# A nanobody against the methionine-rich face of a copper-binding protein

A methionine on a β-strand, with two more methionines nearby, marks the site considered here on a copper-binding protein from Pseudomonadota. All structures and binding effects below come from computation, so they are predictions rather than experimental results.

Target sequence: MDMKPSTQASQAAKPVTAEIKKIDLQAGKVTLKHGPIENLGMPAMTMAFPVKDAGSLKSFKEGDPVNAVFGQASGTATVPELRRR

Starting nanobody: DVQLVESGGGLVQAGGSLRLSCAASGFTSSDYNDYWGRQAPGKGREWVSGISDGGSDTYYADSVKGRFTISRDNAKNTLYLQMNNLKPEDTALYYCARSNLNNIKEMYWGQGTQVTVSS

Here is the predicted structure of the unmutated complex.
Amino acid sequence: MDMKPSTQASQAAKPVTAEIKKIDLQAGKVTLKHGPIENLGMPAMTMAFPVKDAGSLKSFKEGDPVNAVFGQASGTATVPELRRR
Amino acid sequence: DVQLVESGGGLVQAGGSLRLSCAASGFTSSDYNDYWGRQAPGKGREWVSGISDGGSDTYYADSVKGRFTISRDNAKNTLYLQMNNLKPEDTALYYCARSNLNNIKEMYWGQGTQVTVSS
Repeated sequence: MDMKPSTQASQAAKPVTAEIKKIDLQAGKVTLKHGPIENLGMPAMTMAFPVKDAGSLKSFKEGDPVNAVFGQASGTATVPELRRR
Repeated sequence: DVQLVESGGGLVQAGGSLRLSCAASGFTSSDYNDYWGRQAPGKGREWVSGISDGGSDTYYADSVKGRFTISRDNAKNTLYLQMNNLKPEDTALYYCARSNLNNIKEMYWGQGTQVTVSS
């Protein structure tokens, strides 16, 4: 996987398969064991990300299988949106 | 202008230790996930380790778990990689990177510091 910065046009966000490893409601963060995030050039890894709506984390548990969407083609693409699988 | 500058590389015997530093300048916040990557001669690039903006969450590639420790000091704007029990296969150009938490497509890269582990 090419880890150099890219100057190419941004790609539409794709759902990434992930497992929730940790939820921190006070920080509004989720730790995800995720597959490759191709639109960001990131390989499979486990890392913490802030979510836009910290309240949404109350409906999830450690170990839950989710799809995570990182980045959007048309908006601020800063945090994963989690979707239950 | 923002800049990431690595230091602390060098030649070390197998079993030895090195501590790499990555000095960040020109950034207006600490809202970044930070990473160390490496590229060995004749091989592709790989991610070695990562750390969250507050330092509480870390990632390690399987090949370095138990030997390498990532840390960051936000007051000094510096990222570290403590490398213990070094092996010849750890020989590579090591570089730091950071990803903006408020725009995750925005990544910055350093130019790298060479680590050479002799047998």

Residues are numbered sequentially along each chain, without an antibody scheme. All mutations are in the nanobody, and each candidate is made from and compared with the working design, the best so far.

At the start, nanobody N33 rests on that methionine, target M47, and hydrogen-bonds to the backbone of target A48. Aspartates in CDR2 pair with target lysines, while I104 in CDR3 lies against target L40, F49 and F70.

## The methionine patch and its polar rim

Y35I+D57W is predicted to be harmful. Y35 in CDR1 covers target M42 and M45, while D57 in CDR2 forms a salt bridge with target K22, hydrogen-bonds to T31 and touches A48. The candidate has no reliable pose, but losing either the ring or the charge could be responsible.

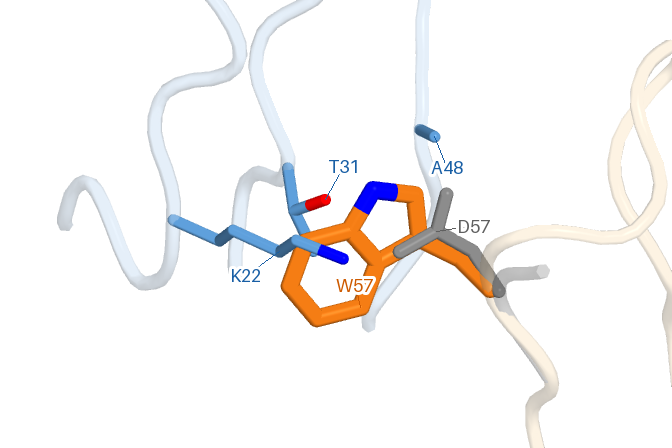
D57W overlaid on the earlier pose, with the old side chain gray, the new one orange and target K22, T31 and A48 blue. Each close-up shows one of several predicted models, with close polar atoms joined by dashes; the text counts only contacts that most of the models share.

With G50I+N103Y, predicted binding is reduced. G50 in CDR2 only grazes target M47, as N103 in CDR3 does target A77 and T78. The larger side chains may not fit, though the candidate cannot be placed with confidence.

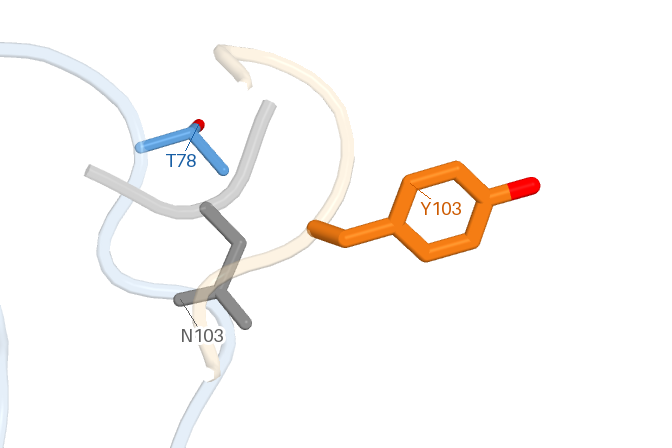
N103Y overlaid on the earlier pose, near target T78.

S99E is expected to hurt. S99 in CDR3 makes no lasting target contact, and the mutant's placement is uncertain. A plausible cost is stripping water from a carboxylate near a hydrophobic surface.

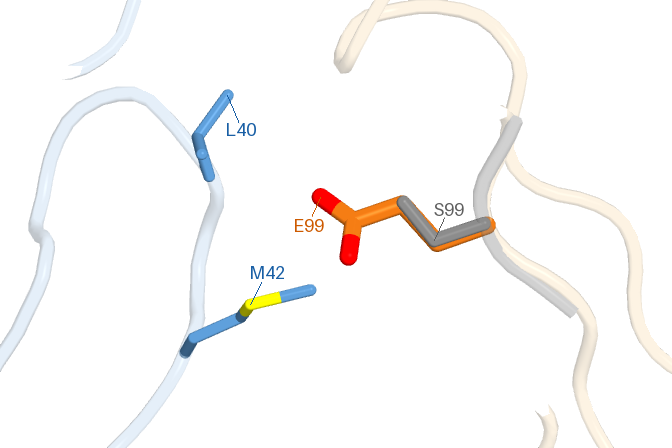
S99E overlaid on the earlier pose, near target L40 and M42.

Under S52D+L101D, the modelled interface deteriorates. S52 in CDR2 brushes target M47 and A48, and L101 in CDR3 leans on target P50. No dependable pose emerges, but both mutations put charge where the partners are nonpolar.

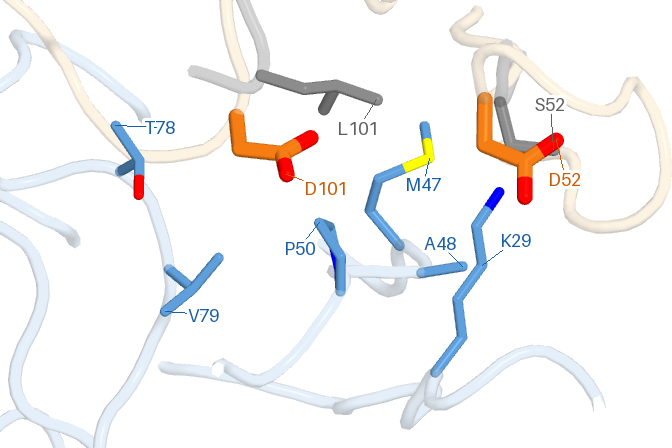
S52D+L101D overlaid on the earlier pose, with target residues including M47, A48 and P50.

## CDR2 and its neighbors along the target strand

G50F is predicted to diminish binding. A bulky ring replaces the glycine that skims target M47. Crowding is a reasonable inference, although the resulting pose is too uncertain to show it.

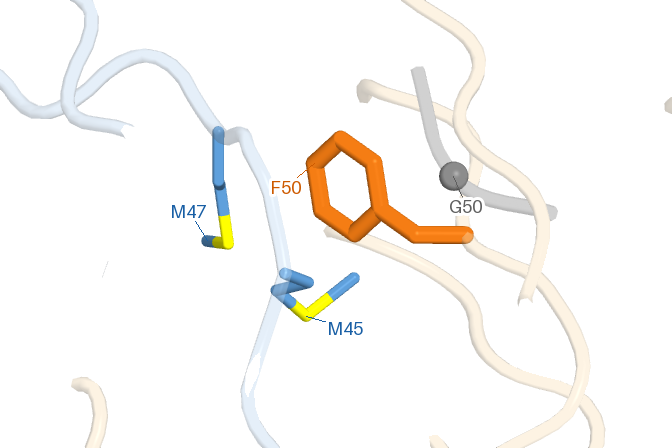
G50F beside target M45 and M47.

G50A+D57R is expected to hurt. It adds a methyl group near target M47 and reverses the charge that pairs with target K22. Without a trustworthy pose, crowding and repulsion both remain possible causes.

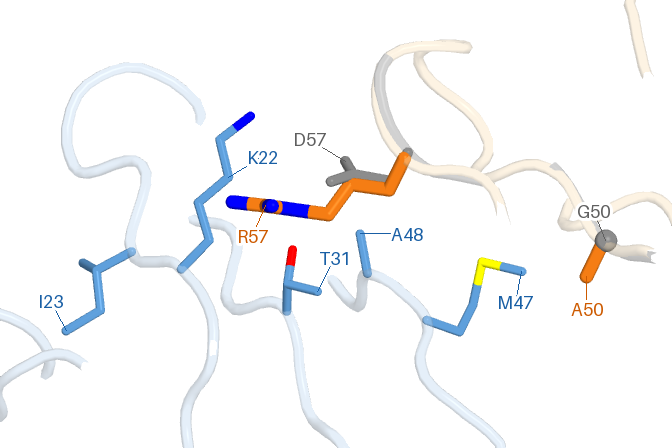
G50A+D57R overlaid on the earlier pose, with target residues including K22, T31 and M47.

With S52V, the modelled interface improves, and this candidate becomes the working design. Valine touches target M47 and A48 as lightly as serine does, but the pose shifts. Framework W47 gains target T46 and loses P43, and Y59 in CDR2 gains target T31. Nanobody Y35 leaves target M42, and D57 loses its hydrogen bond to target T31. The benefit may come from this reseating, since valine's own contacts do not explain it.

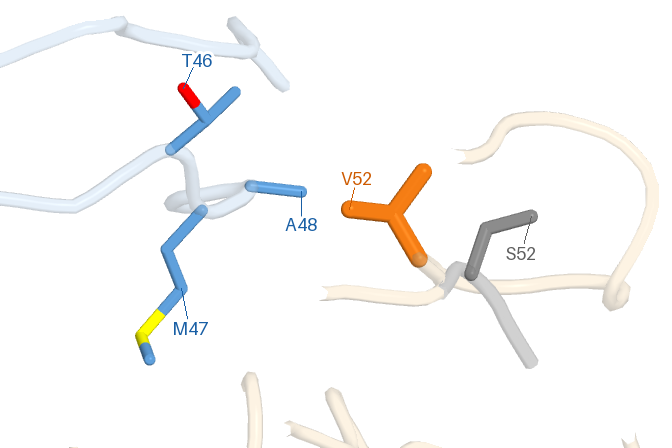
S52V near target T46, M47 and A48, with the old binder overlaid on the new pose.

Y35V+S99M leaves predicted binding about unchanged and is not kept. Y35 now lies against target M45 and M47, whereas valine scarcely reaches M47. As the pose shifts, M99 makes light contact with target M42, M45 and M47, so a small gain may offset a loss.

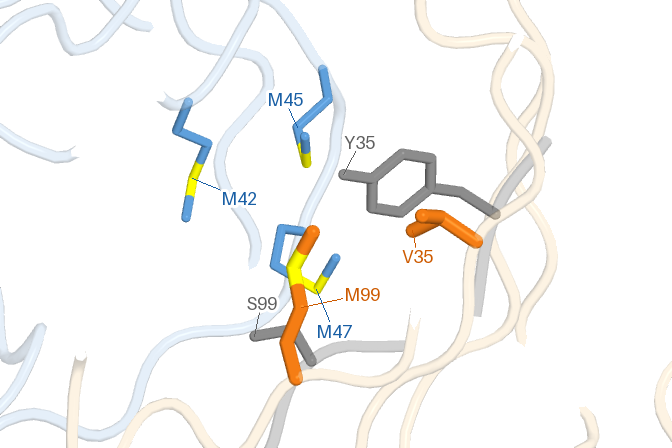
Y35V+S99M facing target M42, M45 and M47.

V52T+Y59D is predicted to be harmful. Threonine adds a hydroxyl near target M47 and A48, and aspartate replaces the ring lying on target T31 and T46. Lost packing is a plausible cause, but the new contacts cannot be assigned reliably.

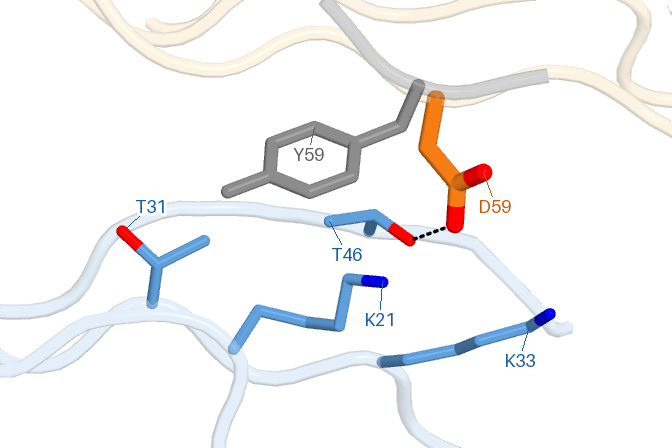
Y59D with target K21, T31, K33 and T46.

With N33H+V52D, predicted binding is sharply reduced. Histidine may disturb the fit of N33 against target M47 and the A48 backbone, while aspartate brings charge to the same spot. No convincing pose is available to separate these effects.

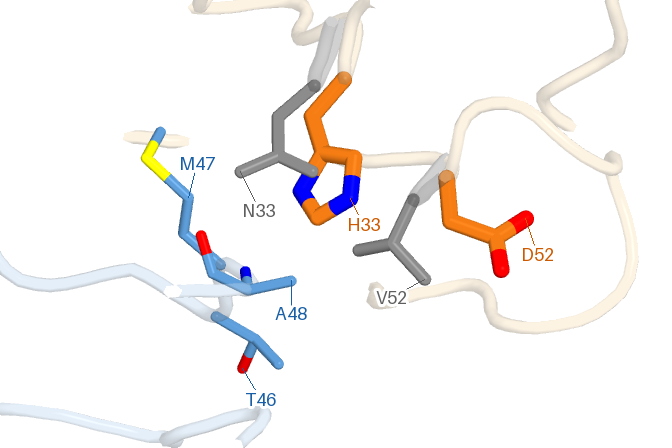
N33H+V52D overlaid on the earlier pose, near target T46, M47 and A48.

Y59F is predicted to be harmless, with no clear gain, and is not adopted. Phenylalanine keeps the contacts with target T31 and T46 and adds K21, suggesting that the hydroxyl is dispensable. Nanobody D53 gains a salt bridge to target K22 but also approaches the like-charged target D24.

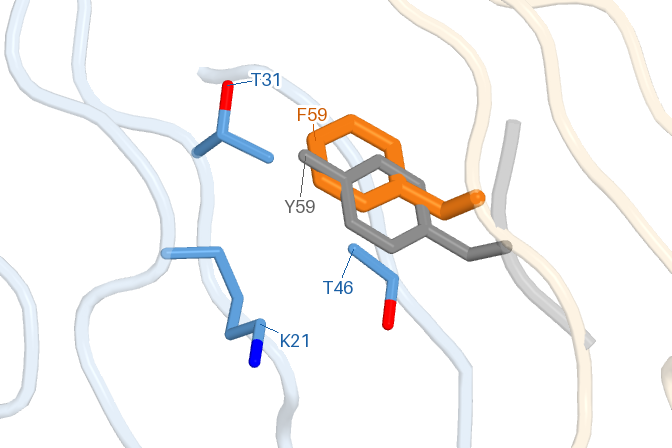
Y59F against target K21, T31 and T46.

## CDR1 and CDR3 on the hydrophobic surface

N33D+L101P is predicted to diminish binding. Aspartate lacks the amide hydrogens with which N33 may bond to the target A48 backbone. Proline replaces a leucine that now only skims target A48 and P50. The pose is uncertain, and this candidate alone cannot assign the blame.

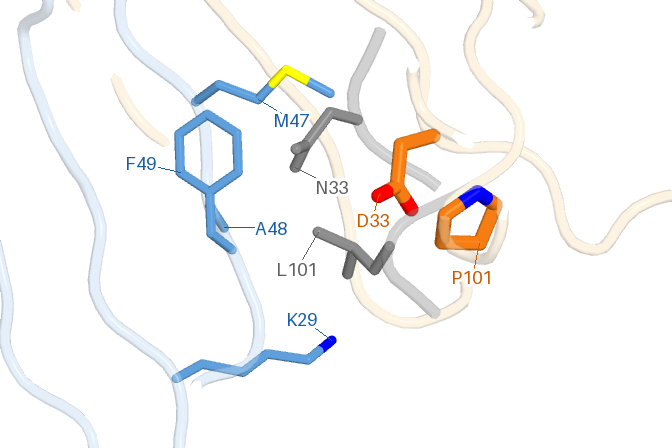
N33D+L101P with target K29, M47, A48 and F49.

S99F+L101P is predicted to boost binding greatly and becomes the working design. Where serine has no stable partner, F99 nestles against target M42, M47 and F49, and P101 sits on target P50. Nanobody Y35 and W47 both gain target P43, and N102 forms a backbone-to-backbone hydrogen bond with target T78, although I104 loses target F49.

Aromatic rings pack well against flexible, polarizable methionines, and proline may steady CDR3, but neither mutation is tested alone. Because L101P appears in the previous candidate too, N33D is the likelier source of the loss there.

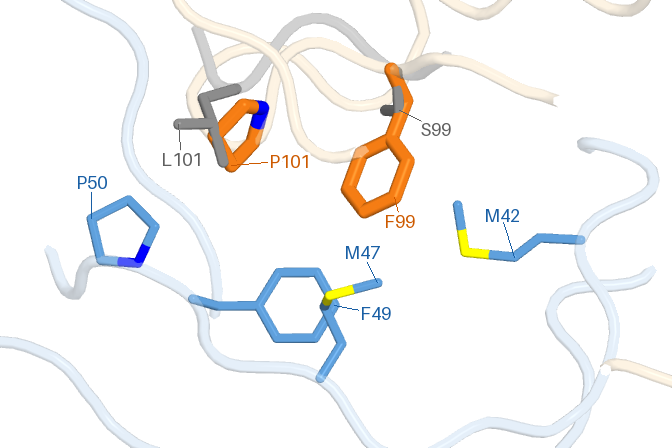
S99F+L101P with target M42, M47, F49 and P50, the old binder overlaid on the new pose.

After M107T, predicted binding is essentially unchanged, so methionine stays. M107 in CDR3 touches target L40 and M42, while threonine finds no steady partner. Nanobody P101 also loses target P50, but I104 regains target F49 and K105 meets target L40, which may compensate.

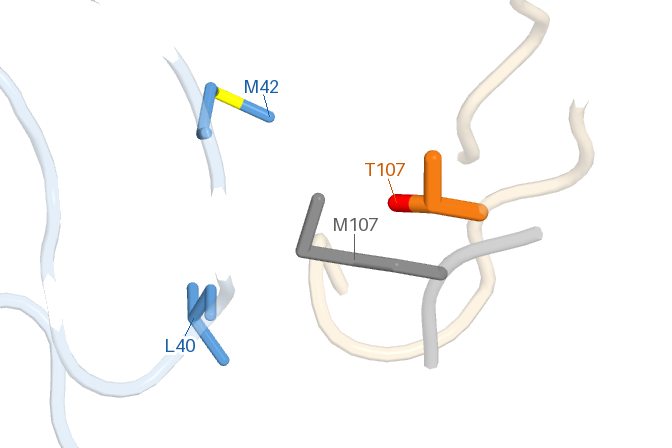
M107T near target L40 and M42.

Y35F+V52S is expected to help and is carried forward, returning position 52 to serine. F35 covers target P43 and M45 just as tyrosine does, and S52 keeps the light touch on target M47 and A48. Nanobody I104 trades target M42 for F49. Removing a hydroxyl from position 35 may suit its nonpolar surroundings, but the contacts do not reveal which mutation matters.

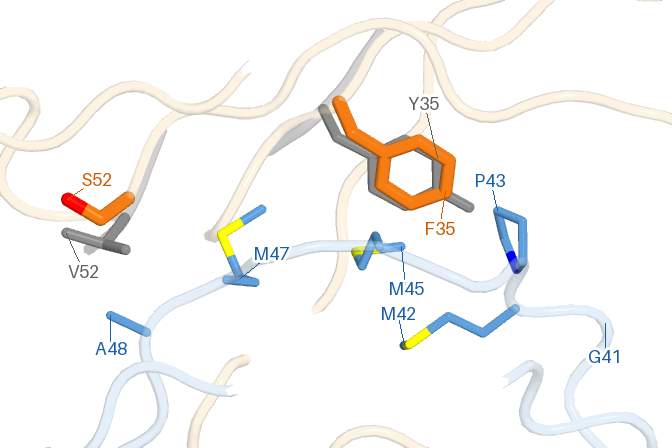
Y35F+V52S with target residues including P43, M45, M47 and A48.

## The edges of the site

D53E is predicted to be harmless but offers no advantage, so the working design stands. Either acid at this CDR2 position forms a salt bridge with target K29, whose flexible side chain probably accommodates the extra length.

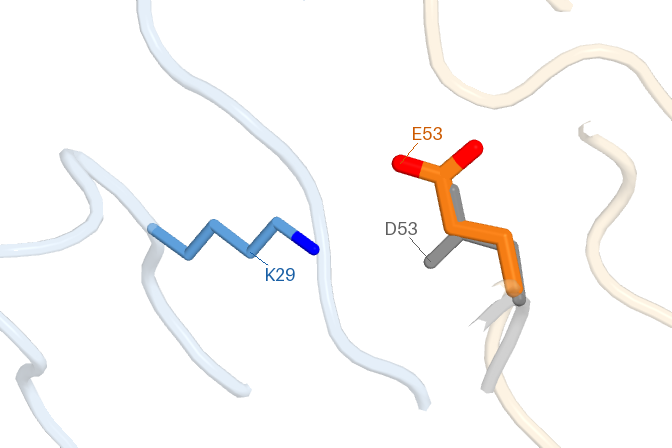
D53E beside target K29.

With Y59S+P101Y, the modelled interface deteriorates severely. Y59 spans target T31, T46 and M47, whereas serine reaches only T46, touching it and hydrogen-bonding to its backbone. Y101 still meets target P50, and nanobody D57 gains a salt bridge with target K29 and contact with A48. These additions apparently cannot replace the ring at 59, the rigidity of proline, or both.

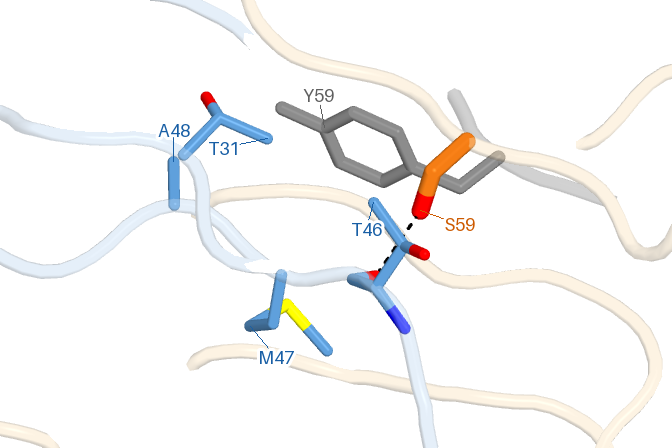
Y59S with target T31, T46, M47 and A48.

## The whole interface

The best design overall differs from the start by Y35F+S99F+L101P. Its complex is modelled with confidence, and its predicted binding is much improved.

Final nanobody: DVQLVESGGGLVQAGGSLRLSCAASGFTSSDYNDFWGRQAPGKGREWVSGISDGGSDTYYADSVKGRFTISRDNAKNTLYLQMNNLKPEDTALYYCARFNPNNIKEMYWGQGTQVTVSS

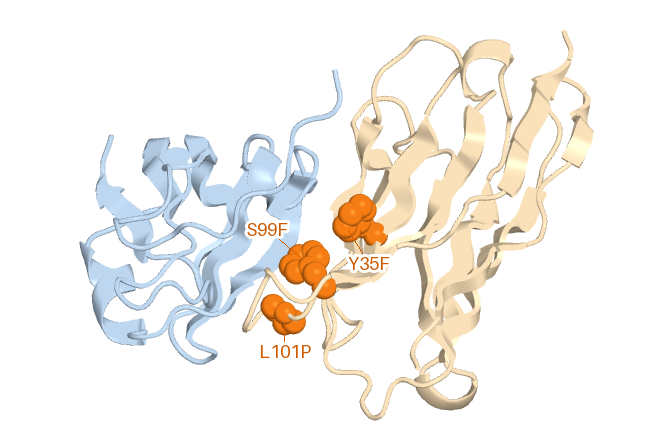
The final complex, with the target pale blue, the nanobody pale orange and side chains that differ from the start as orange spheres.

The predictions favor aromatic and other nonpolar side chains over the methionine patch: F99 against target M42, M47 and F49, with F35 and W47 on target P43 and M45. CDR3 extends this cover through P101 on target P50 and I104 on target L40, F49 and F70. Along the strand, they favor N33 for its hydrogen bond to the target A48 backbone, a tyrosine or phenylalanine at 59, and either acid at 53 facing target K29.

Nanobody position 52 accepts serine or valine, and 107 tolerates threonine. The predictions argue against a bulky ring at 50 and glutamate at 99. Less firmly, because the evidence comes from paired mutations, they disfavor aspartate at 52 or 101, replacing N33 or D57, and removing the ring at 59.